User: What surface of the target does the binder cover, and what is the starting point?

Reply: The surface is mostly β-strand, with acidic and basic side chains set close together around a few greasy ones, one of them a tryptophan. It belongs to a lipid/polyisoprenoid-binding YceI-like domain-containing protein from Sporocytophaga. The binder is a nanobody, numbered here straight along its chain.

Target sequence: MKTESKRQTNISEERDTLWIIDQDHTTIRFFAKHLIISKISGIFKSFEGKVKSVGNDFSTAEIEFKAEVKSLDTGKKERDTHLLSEDFFKASKYPHIHFISTSIRRINSKEFEVEGDITIKDVKKSILMNVHLGGITIDPSGQERAGFSMSAWVNRFDFGLNWNNVMDTGGAIVGEKIDIECDVEIVKRN

Starting nanobody, the first parent sequence: DVQLQESGGGSVQAGGSLTLSCTASGLNSRQSNDGWYRQAPGKERELIATIRDKNRAYYKDSVQGRFIITRDNTGDNTKSTVTLQMNRLKPEDTAVYYCNTRDQGENDDTWGQGTRVTVSS

Co-folded model of the target and the binder:
């Protein structure tokens, strides 16, 4: 309808498209096996993220993400307190988990492999995420929005998350593999 | 250490079928993205099919509907076999085919040595 914004030449459609993660419509989940027979799951409630791309071509994306470690929630207060302690995350010393993308490969129109460095505590490691683009749409407020689902895993011992069966009060050996599954929405900034 | 062995290449007439096989050994119950790439003469290597967590398969548009990737993790979880069934082959499918495994958690790549496929008119 309106055709203004001539002064605002900050965005070339070919270059500098910026997207911001929508915390209200994004879920960052993690899972660990318990005694091999079941899963312990949790989320991070507080995080920030941005994506820079050439228009809507997410194969060109550069991704930066940060989660607040103390926002973790596994549904049990005692477990959450333990995870934040010196035995695990040492959240007071290492308050954030970071991810920065390093390479993106398009598999097809909706499937991507995203390589990047994840930093947990004082350790940075390269991981590979499988990412599915669910779609791009205009939301009710007129903002362009993209939805993704993604999965990855890490070995917790690689990051010094060494807490083990030495009397886990759940009575349980927690597996080394931590599955990460996220549902993410990002909103284009104008 | 993960090791890959490919088999099943050869020559076939257009319209025919071939089945490629890739056996991975040295797996440690890791989750990996396994795939098949091909490189035609004078062309760059391209990903044509991949199979991921929960055996979900994805294909490049040029082979969708003709090629089928499957994976069988037999027995002890230290081996897997990834199969590419290639149907309705065309001369354009002539290439060296490589299997690849990418560990998600370690972000490690391992490649096979390649197997040649020739499709004649």
């Amino acid at each position: 309808m309106k055709t203004e914004s001539k002064r605002q030449t900050n965005i070339s459609e070919e270059r500098d498209t910026l997207w911001i993660i929508d915390q209200d419509h994004t879920t960052i989940r993690f899972f660990a096996k318990h005694l091999i027979i079941s899963k312990i799951s949790g989320i991070f409630k507080s995080f920030e993220g941005k994506v820079k791309s050439v228009g809507n071509d997410f194969s060109t994306a550069e991704i930066e993400f940060k989660a607040e470690v103390k926002s973790l929630d596994t549904g049990k207060k005692e477990r959450d307190t333990h995870l934040l302690s010196e035995d695990f995350f040492k959240a007071s010393k290492y308050p954030h988990i970071h991810f920065i993308s390093t390479s993106i490969r398009r598999i097809n129109s909706k499937e991507f492999e995203v390589e990047g460095d994840i930093t947990i505590k004082d350790v940075k490691k390269s991981i590979l995420m499988n990412v599915h683009l669910g779609g791009i749409t205009i939301d009710p407020s007129g903002q362009e929005r993209a939805g993704f689902s993604m999965s990855a895993w890490v070995n917790r011992f690689d990051f010094g998350l060494n807490w083990n069966n030495v009397m886990d009060t759940g009575g349980a050996i927690v597996g080394e593999k931590i599955d990460i599954e996220c549902d993410v929405e990002i909103v284009k900034r104008n | 250490d993960v090791q890959l062995q490919e088999s099943g290449g050869g020559s076939v007439q257009a319209g025919g079928s071939l089945t490629l096989s890739c056996t991975a050994s040295g797996l440690n119950s890791r989750q990996s993205n396994d795939g098949w790439y091909r490189q035609a003469p004078g062309k760059e290597r391209e990903l044509i099919a991949t199979i991921r967590d929960k055996n979900r398969a994805y294909y490049k548009d040029s082979v969708q509907g003709r090629f089928i990737i499957t994976r069988d993790n037999t027995g002890d979880n230290t081996k897997s076999t990834v199969t590419l069934q290639m149907n309705r082959l065309k001369p354009e499918d002539t290439a060296v085919y490589y299997c690849n495994t990418r560990d998600q958690g370690e972000n490690d790549d391992t490649w096979g040595q390649g197997t040649r496929v020739t499709v004649s008119s």

Both the structures and the outcomes discussed here are computed, judged at the modelled interface, and not measured; whether any candidate really binds is unknown.

User: Take Asp53 to Leu together with Gly105 to Arg. What does that do?

Reply: Asp53, in CDR2, lightly meets target Asn130 and Ser151. Gly105, in CDR3, grazes Ser126, Ile127 and Trp153. The candidate is a poorer predicted binder, so the parent sequence stays. The model doesn't settle on a trustworthy position for it, so its new contacts can't be read. Arginine is far bulkier than glycine and may not fit there, but the two replacements aren't separated.

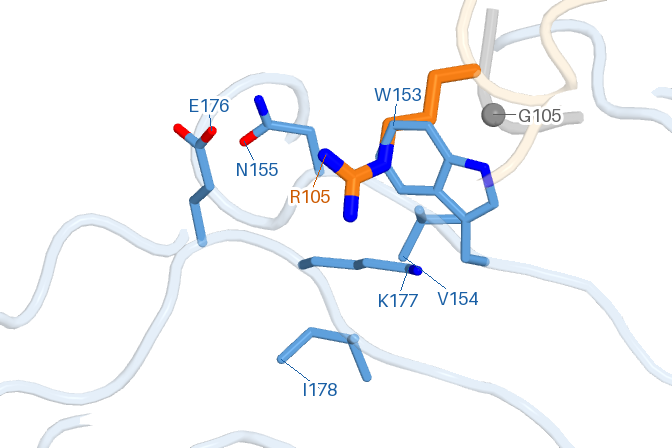
Gly105 to Arg, laid onto the parent pose, with the old side chain gray, the new one orange and target residues including Trp153 and Lys177 blue. Dashes in these pictures mark polar contacts in a single prediction; only those that persist from model to model count as bonds in the text.

User: What about Asp53 to Asn, Tyr58 to Arg and Arg102 to Lys?

Reply: Tyr58, in CDR2, rests against target Glu111. Arg102, in CDR3, forms salt bridges with Glu113 and Glu115 and touches Leu128, though target Arg105, of like charge, is close. Asp53 has only its light contacts. Predicted affinity decreases, and nothing is carried forward. The predicted placement is again unreliable. Lysine keeps the positive charge at 102, so loss of charge there can't be the explanation; the contacts don't show what is.

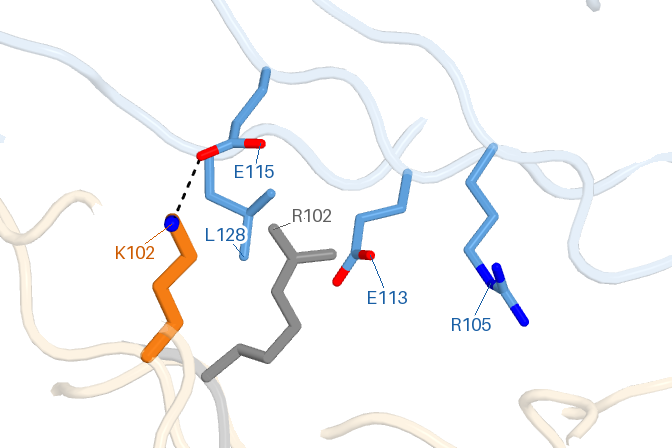
Arg102 to Lys, shown with target Arg105, Glu113, Glu115 and Leu128.

User: And Tyr58 to Gln, Asp103 to Thr and Glu106 to Asp?

Reply: Tyr58 still lies against Glu111. The other two are in CDR3: Asp103 brushes Trp153, while Glu106 makes a salt bridge with target Lys125 and sits near Asp158, which repels it. This is a predicted loss, and the parent sequence is kept. No dependable set of new contacts emerges. Aspartate is shorter than glutamate and may reach Lys125 less well, but that is only one possibility among three changes.

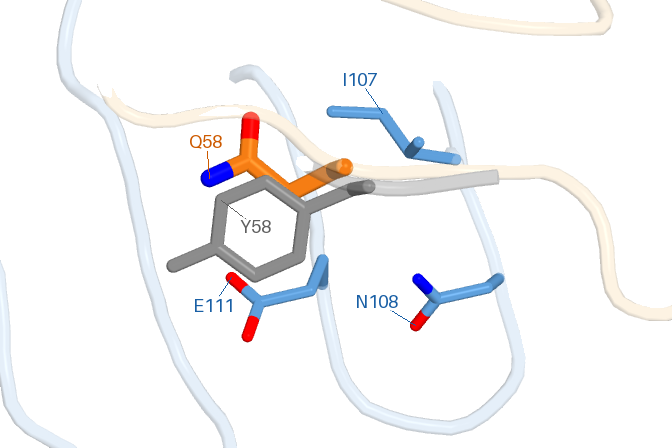
Tyr58 to Gln, shown with target Ile107, Asn108 and Glu111.

User: Suppose only two positions change: Tyr58 to Lys and Glu106 to Asp?

Reply: The old contacts are the same: Tyr58 against Glu111, and Glu106 paired with Lys125. The pair is predicted to be harmful, and the parent sequence stands. Here too the model is unsure where the binder sits. A lysine near Glu111 looks sensible on charge, so an opposite charge at 58 is apparently not enough to rescue the pair.

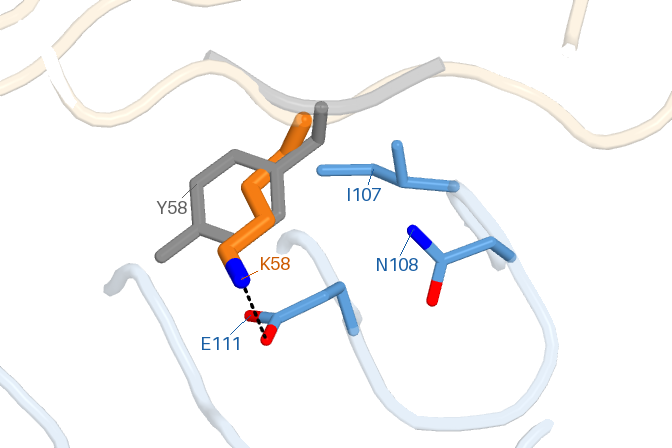
Tyr58 to Lys, shown with target Ile107, Asn108 and Glu111.

User: Now Asp53 to Tyr, Tyr58 to Lys and Asn107 to Arg?

Reply: Asn107, in CDR3, hydrogen-bonds to target Glu115 and Ser126 and also touches Ile127. Asp53 and Tyr58 are as described before. The candidate comes out as a poorer predicted binder and is dropped. Its pose is too uncertain to interpret. Arginine is much larger than asparagine and could crowd a spot that already has close contacts, though any of the three may be responsible.

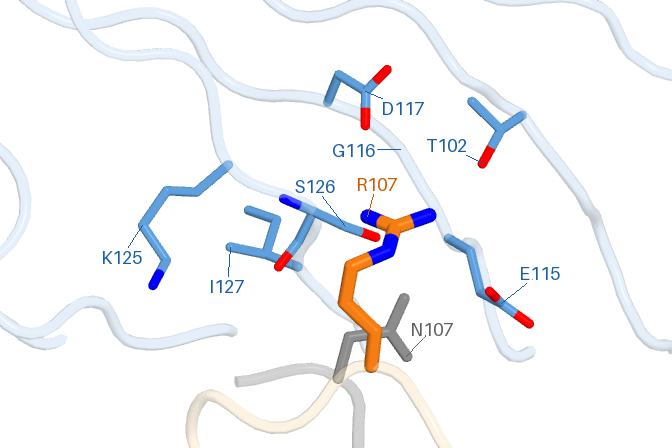
Asn107 to Arg, laid onto the parent pose, with target Glu115, Lys125, Ser126 and Ile127 among the residues drawn.

User: How does Arg30 to Leu, with Tyr58 to Val and Asn107 to Pro, compare?

Reply: Arg30, in CDR1, has no steady target contact. Tyr58 rests on Glu111, and Asn107 has its hydrogen bonds to Glu115 and Ser126. There is a large predicted gain, so Leu30, Val58 and Pro107 all enter the parent sequence. Val58 now touches both Ile107 and Glu111, while Leu30 and Pro107 have no steady contact. Elsewhere, Asn33 gains contact with Leu128, and Arg52 gives up its salt bridge with Glu113. A small greasy side chain plausibly suits Ile107, but the three changes came together and none can claim the gain.

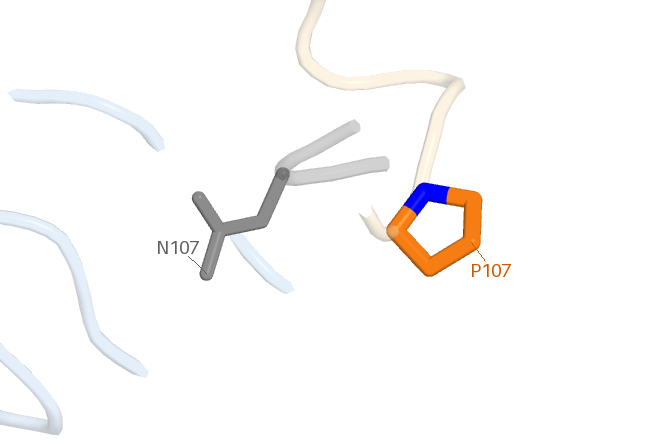
Asn107 to Pro, with the old binder laid onto the new pose and no target residue close enough to be drawn.

User: From that parent sequence, what do Asn33 to Arg and Asp53 to Trp do?

Reply: Asn33, in CDR1, hydrogen-bonds to target Glu113 and Asn130 and touches Leu128. Asp53 now forms a salt bridge with Lys177, with Asp179 nearby as an unfavorable neighbor. Predicted affinity decreases, and neither replacement is kept. Arg33 does make a salt bridge with Glu113, though close to Arg105, and Trp53 lies against Ala152 and Trp153. The likeliest cost is the charge pairing with Lys177, which tryptophan can't provide.

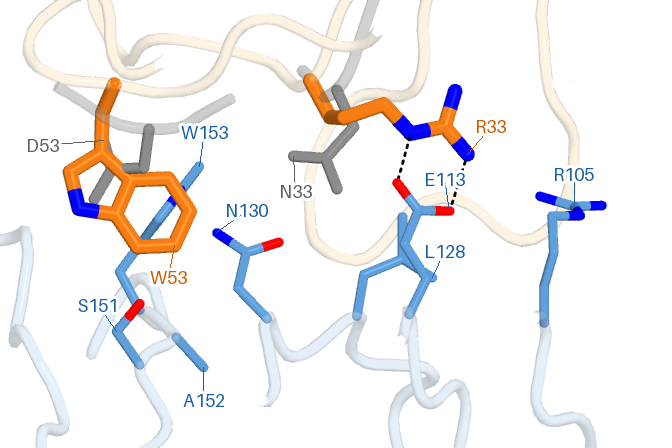
Asn33 to Arg and Asp53 to Trp, with target Arg105, Glu113 and Trp153 among the residues drawn.

User: And Ser29 to Leu with Asn33 to Gln?

Reply: Ser29, in CDR1, sits against Trp153; Asn33 has the contacts just described. This candidate is also a poorer predicted binder, and the parent sequence is unchanged. Leu29 loses its steady contact. Gln33 keeps the hydrogen bonds to Glu113 and Asn130 but no longer lies against Glu113 and Leu128. Those lost contacts fit the result, without showing which change matters more.

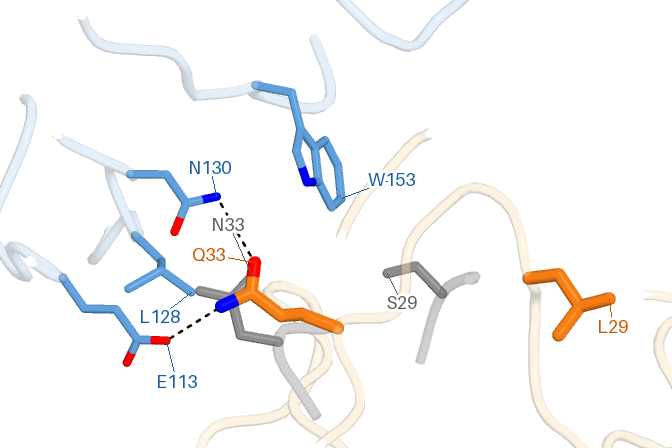
Ser29 to Leu and Asn33 to Gln, shown with target Glu113, Leu128, Asn130 and Trp153.

User: Next, Val58 to Lys, Arg102 to Trp and Asp109 to Glu?

Reply: Val58 touches Ile107 and Glu111. Arg102 pairs with Glu113 and Glu115, and Asp109, also in CDR3, makes a salt bridge with target Arg105. The result is a large predicted loss, and all three are discarded. The new arrangement can't be trusted in detail. Tryptophan has no positive charge to offer the two glutamates, which may be part of the problem.

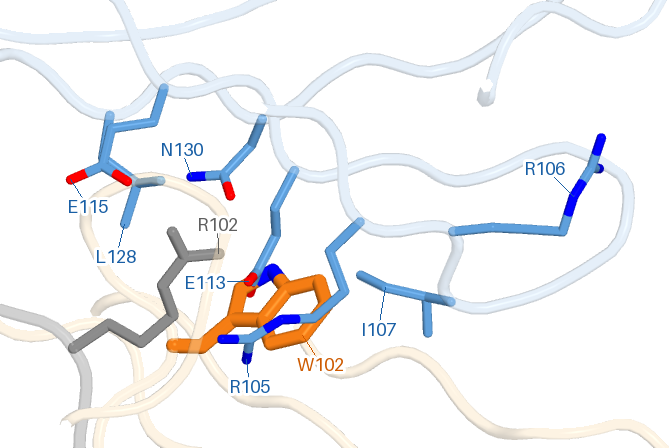
Arg102 to Trp, laid onto the parent pose, with target Arg105, Glu113, Glu115 and Leu128 among the residues drawn.

User: What about Arg52 to Lys and Arg102 to Tyr?

Reply: Arg52, in CDR2, now forms a salt bridge with Glu111 and touches Asn130; Arg102 is still paired with Glu113 and Glu115. The combination is predicted to be strongly harmful, and the parent sequence remains. No firm pose comes with it. Since lysine keeps the charge at 52, the charge lost at 102 is the more obvious suspect, though unproven.

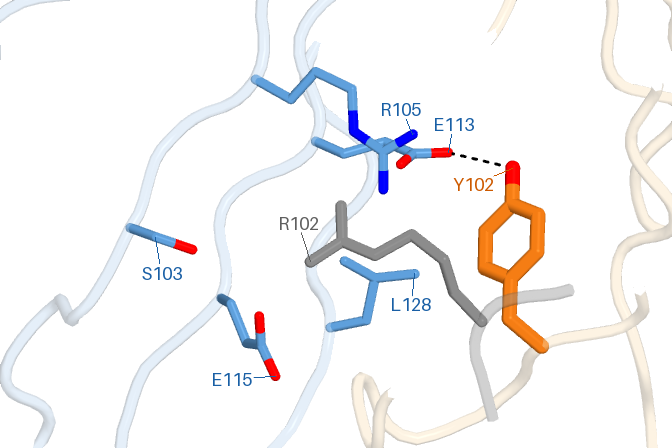
Arg102 to Tyr, shown with target Ser103, Arg105, Glu113, Glu115 and Leu128.

User: Try Asn33 to Arg alongside Arg52 to Tyr.

Reply: Asn33 hydrogen-bonds to Glu113 and Asn130, and Arg52 pairs with Glu111. Predicted affinity increases by a large margin, so Arg33 and Tyr52 join the parent sequence. Arg33 forms a salt bridge with Glu113 and touches Leu128, despite Arg105 nearby. Tyr52 hydrogen-bonds to Glu113 and lies against it and Asn130. Gln31 also gains a backbone hydrogen bond to Trp153. The two new side chains probably work together around Glu113; neither was tried alone.

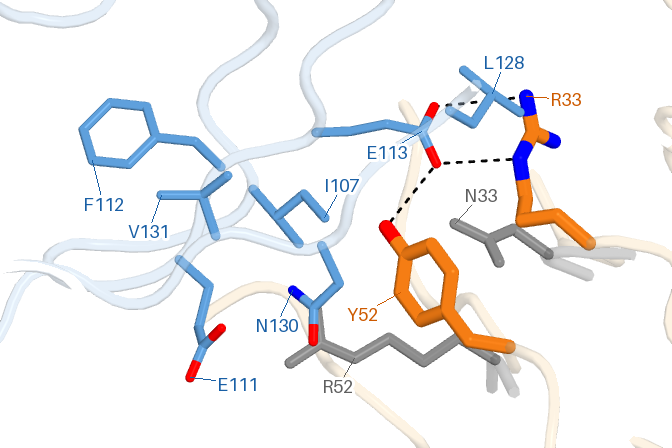
Asn33 to Arg and Arg52 to Tyr, with target Glu111, Glu113, Leu128 and Asn130 among the residues drawn.

User: With those in place, what of Gln31 to Leu and Glu106 to Ile?

Reply: Gln31, in CDR1, hydrogen-bonds to Trp153 through its backbone and rests on Trp153 and Lys177. Glu106 now only skims Ser126. The candidate is a poorer predicted binder, and the parent sequence holds. Leu31 touches Trp153, Asn155 and Lys177, but the backbone hydrogen bond is gone; Ile106 has no steady contact. The extra greasy contact seemingly doesn't repay that lost bond.

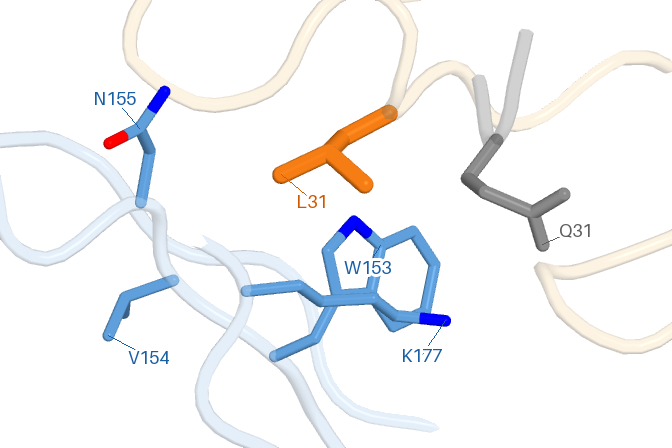
Gln31 to Leu, shown with target Trp153, Val154, Asn155 and Lys177.

User: And the same two replacements plus Asp53 to Trp?

Reply: Asp53 pairs with Lys177 and also touches Trp153; Gln31 and Glu106 are as before. This is a large predicted loss, and nothing is adopted. Trp53 spreads over Ser151, Ala152, Trp153, Lys177 and Asp179, yet the salt bridge disappears and Leu31 only skims Trp153. The drop is bigger than without Trp53, which suggests that giving up the acid at 53 adds harm of its own.

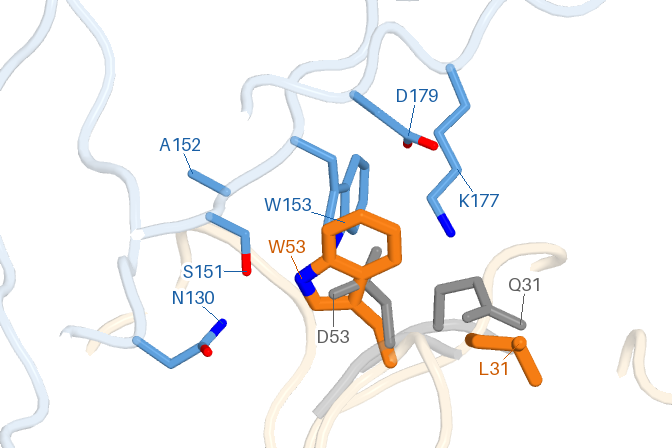
Gln31 to Leu and Asp53 to Trp, with target Asn130, Trp153, Lys177 and Asp179 among the residues drawn.

User: What if the changes are milder: Tyr52 to Phe and Asp53 to Glu?

Reply: Tyr52 hydrogen-bonds to Glu113 and lies against Asn130, and Asp53 pairs with Lys177. Even so, the predicted loss is large, and the parent sequence stays. Glu53 keeps its predecessor's contacts. Phe52 gains Ile107 but loses the hydrogen bond to Glu113, and neighboring Lys54 loses a salt bridge with Asp179. The missing hydroxyl at 52 is a plausible cause, not an isolated one.

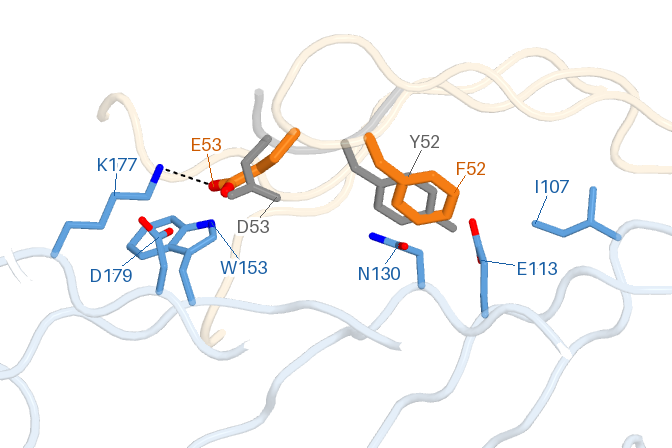
Tyr52 to Phe and Asp53 to Glu, with target Ile107, Glu113, Lys177 and Asp179 among the residues drawn.

User: Then Gln31 to Ile, Val58 to Tyr and Gln104 to Trp?

Reply: Gln104, in CDR3, uses its side chain to hydrogen-bond to the backbone of Trp153, and also rests on that residue. Gln31 has its own bond to Trp153, and Val58 touches Ile107 and Glu111. The candidate is a much poorer predicted binder and is set aside. Ile31 has no steady contact. Tyr58 adds Asn130, and Trp104 reaches Ile127, Trp153, Val154 and Asp158. Larger side chains bring more contact here, but perhaps not enough to replace the lost hydrogen bonds to Trp153.

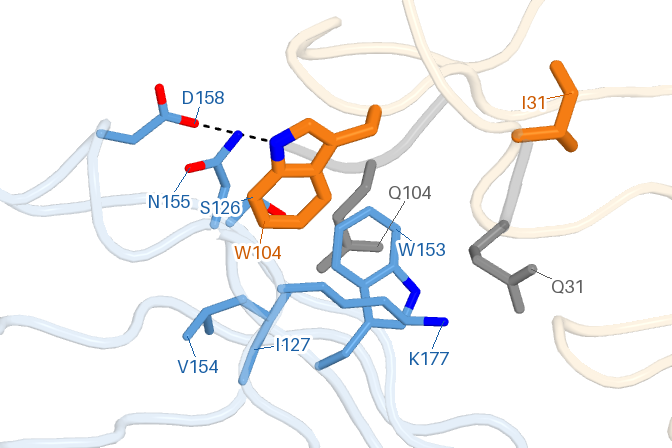
Gln31 to Ile and Gln104 to Trp, with target Ile127, Trp153, Asp158 and Lys177 among the residues drawn.

User: And Arg102 to Trp with Gln104 to Phe?

Reply: Arg102 now pairs with Glu115 and touches Leu128, and Gln104 holds Trp153 as just described. The pair is predicted to be severely harmful, and the parent sequence is kept. The model gives no reliable placement. Neither newcomer can do its predecessor's polar job: tryptophan lacks the charge, and phenylalanine's side chain can't hydrogen-bond.

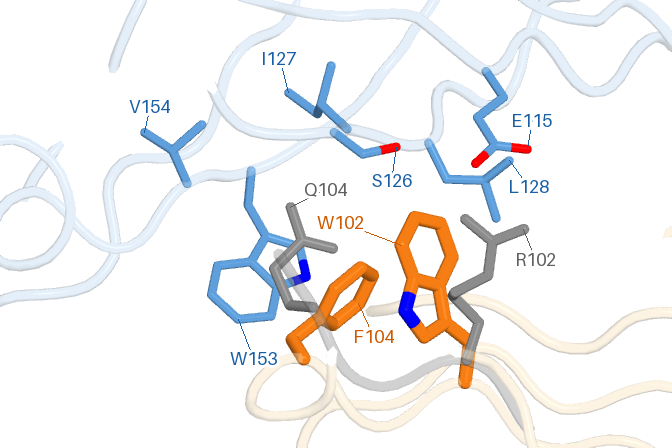
Arg102 to Trp and Gln104 to Phe, with target Glu115, Leu128 and Trp153 among the residues drawn.

User: Which sequence is the overall best?

Reply: It is the parent sequence carrying Leu30, Arg33, Tyr52, Val58 and Pro107, a far better predicted binder than the starting nanobody.

Best predicted sequence: DVQLQESGGGSVQAGGSLTLSCTASGLNSLQSRDGWYRQAPGKERELIATIYDKNRAVYKDSVQGRFIITRDNTGDNTKSTVTLQMNRLKPEDTAVYYCNTRDQGEPDDTWGQGTRVTVSS

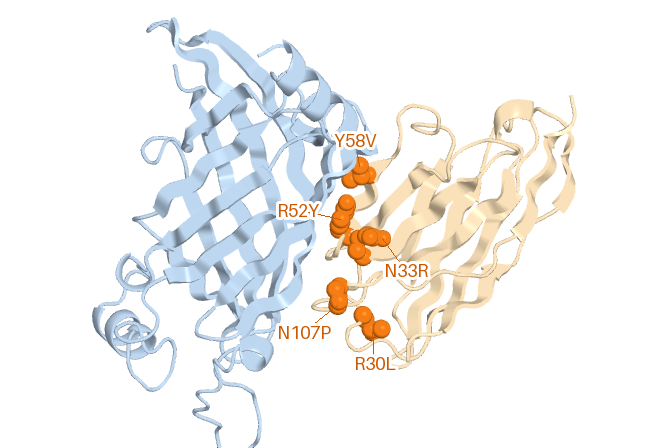
The whole final complex, with the target pale blue, the binder pale orange and the side chains that differ from the start as orange spheres.

User: So what does this target want from a binder?

Reply: The predictions favor matching its charges and keeping polar contacts around Trp153. Near Glu113 and Glu115, they favor arginine at 33, tyrosine at 52 and arginine at 102. Every candidate that replaces Arg102, even with lysine, does worse, though always alongside other changes. Arg33 is in a losing candidate with Trp53 and a winning one with Tyr52, so its partners matter.

Facing Lys177, an acid at 53 looks valuable, and Trp53 looks costly. Lys54 complements Asp179 and Glu181. Around Trp153, glutamine at 31 and 104 is favored over the greasy or aromatic side chains tried. At 58, small, greasy valine suits Ile107 in the best design, but its own share of the gain is unknown, as is that of Leu30 and Pro107, which touch nothing steadily.

What to avoid, on these predictions, is trading a charge pair or hydrogen bond for sheer bulk: candidates with more greasy contact but fewer polar links tend to lose.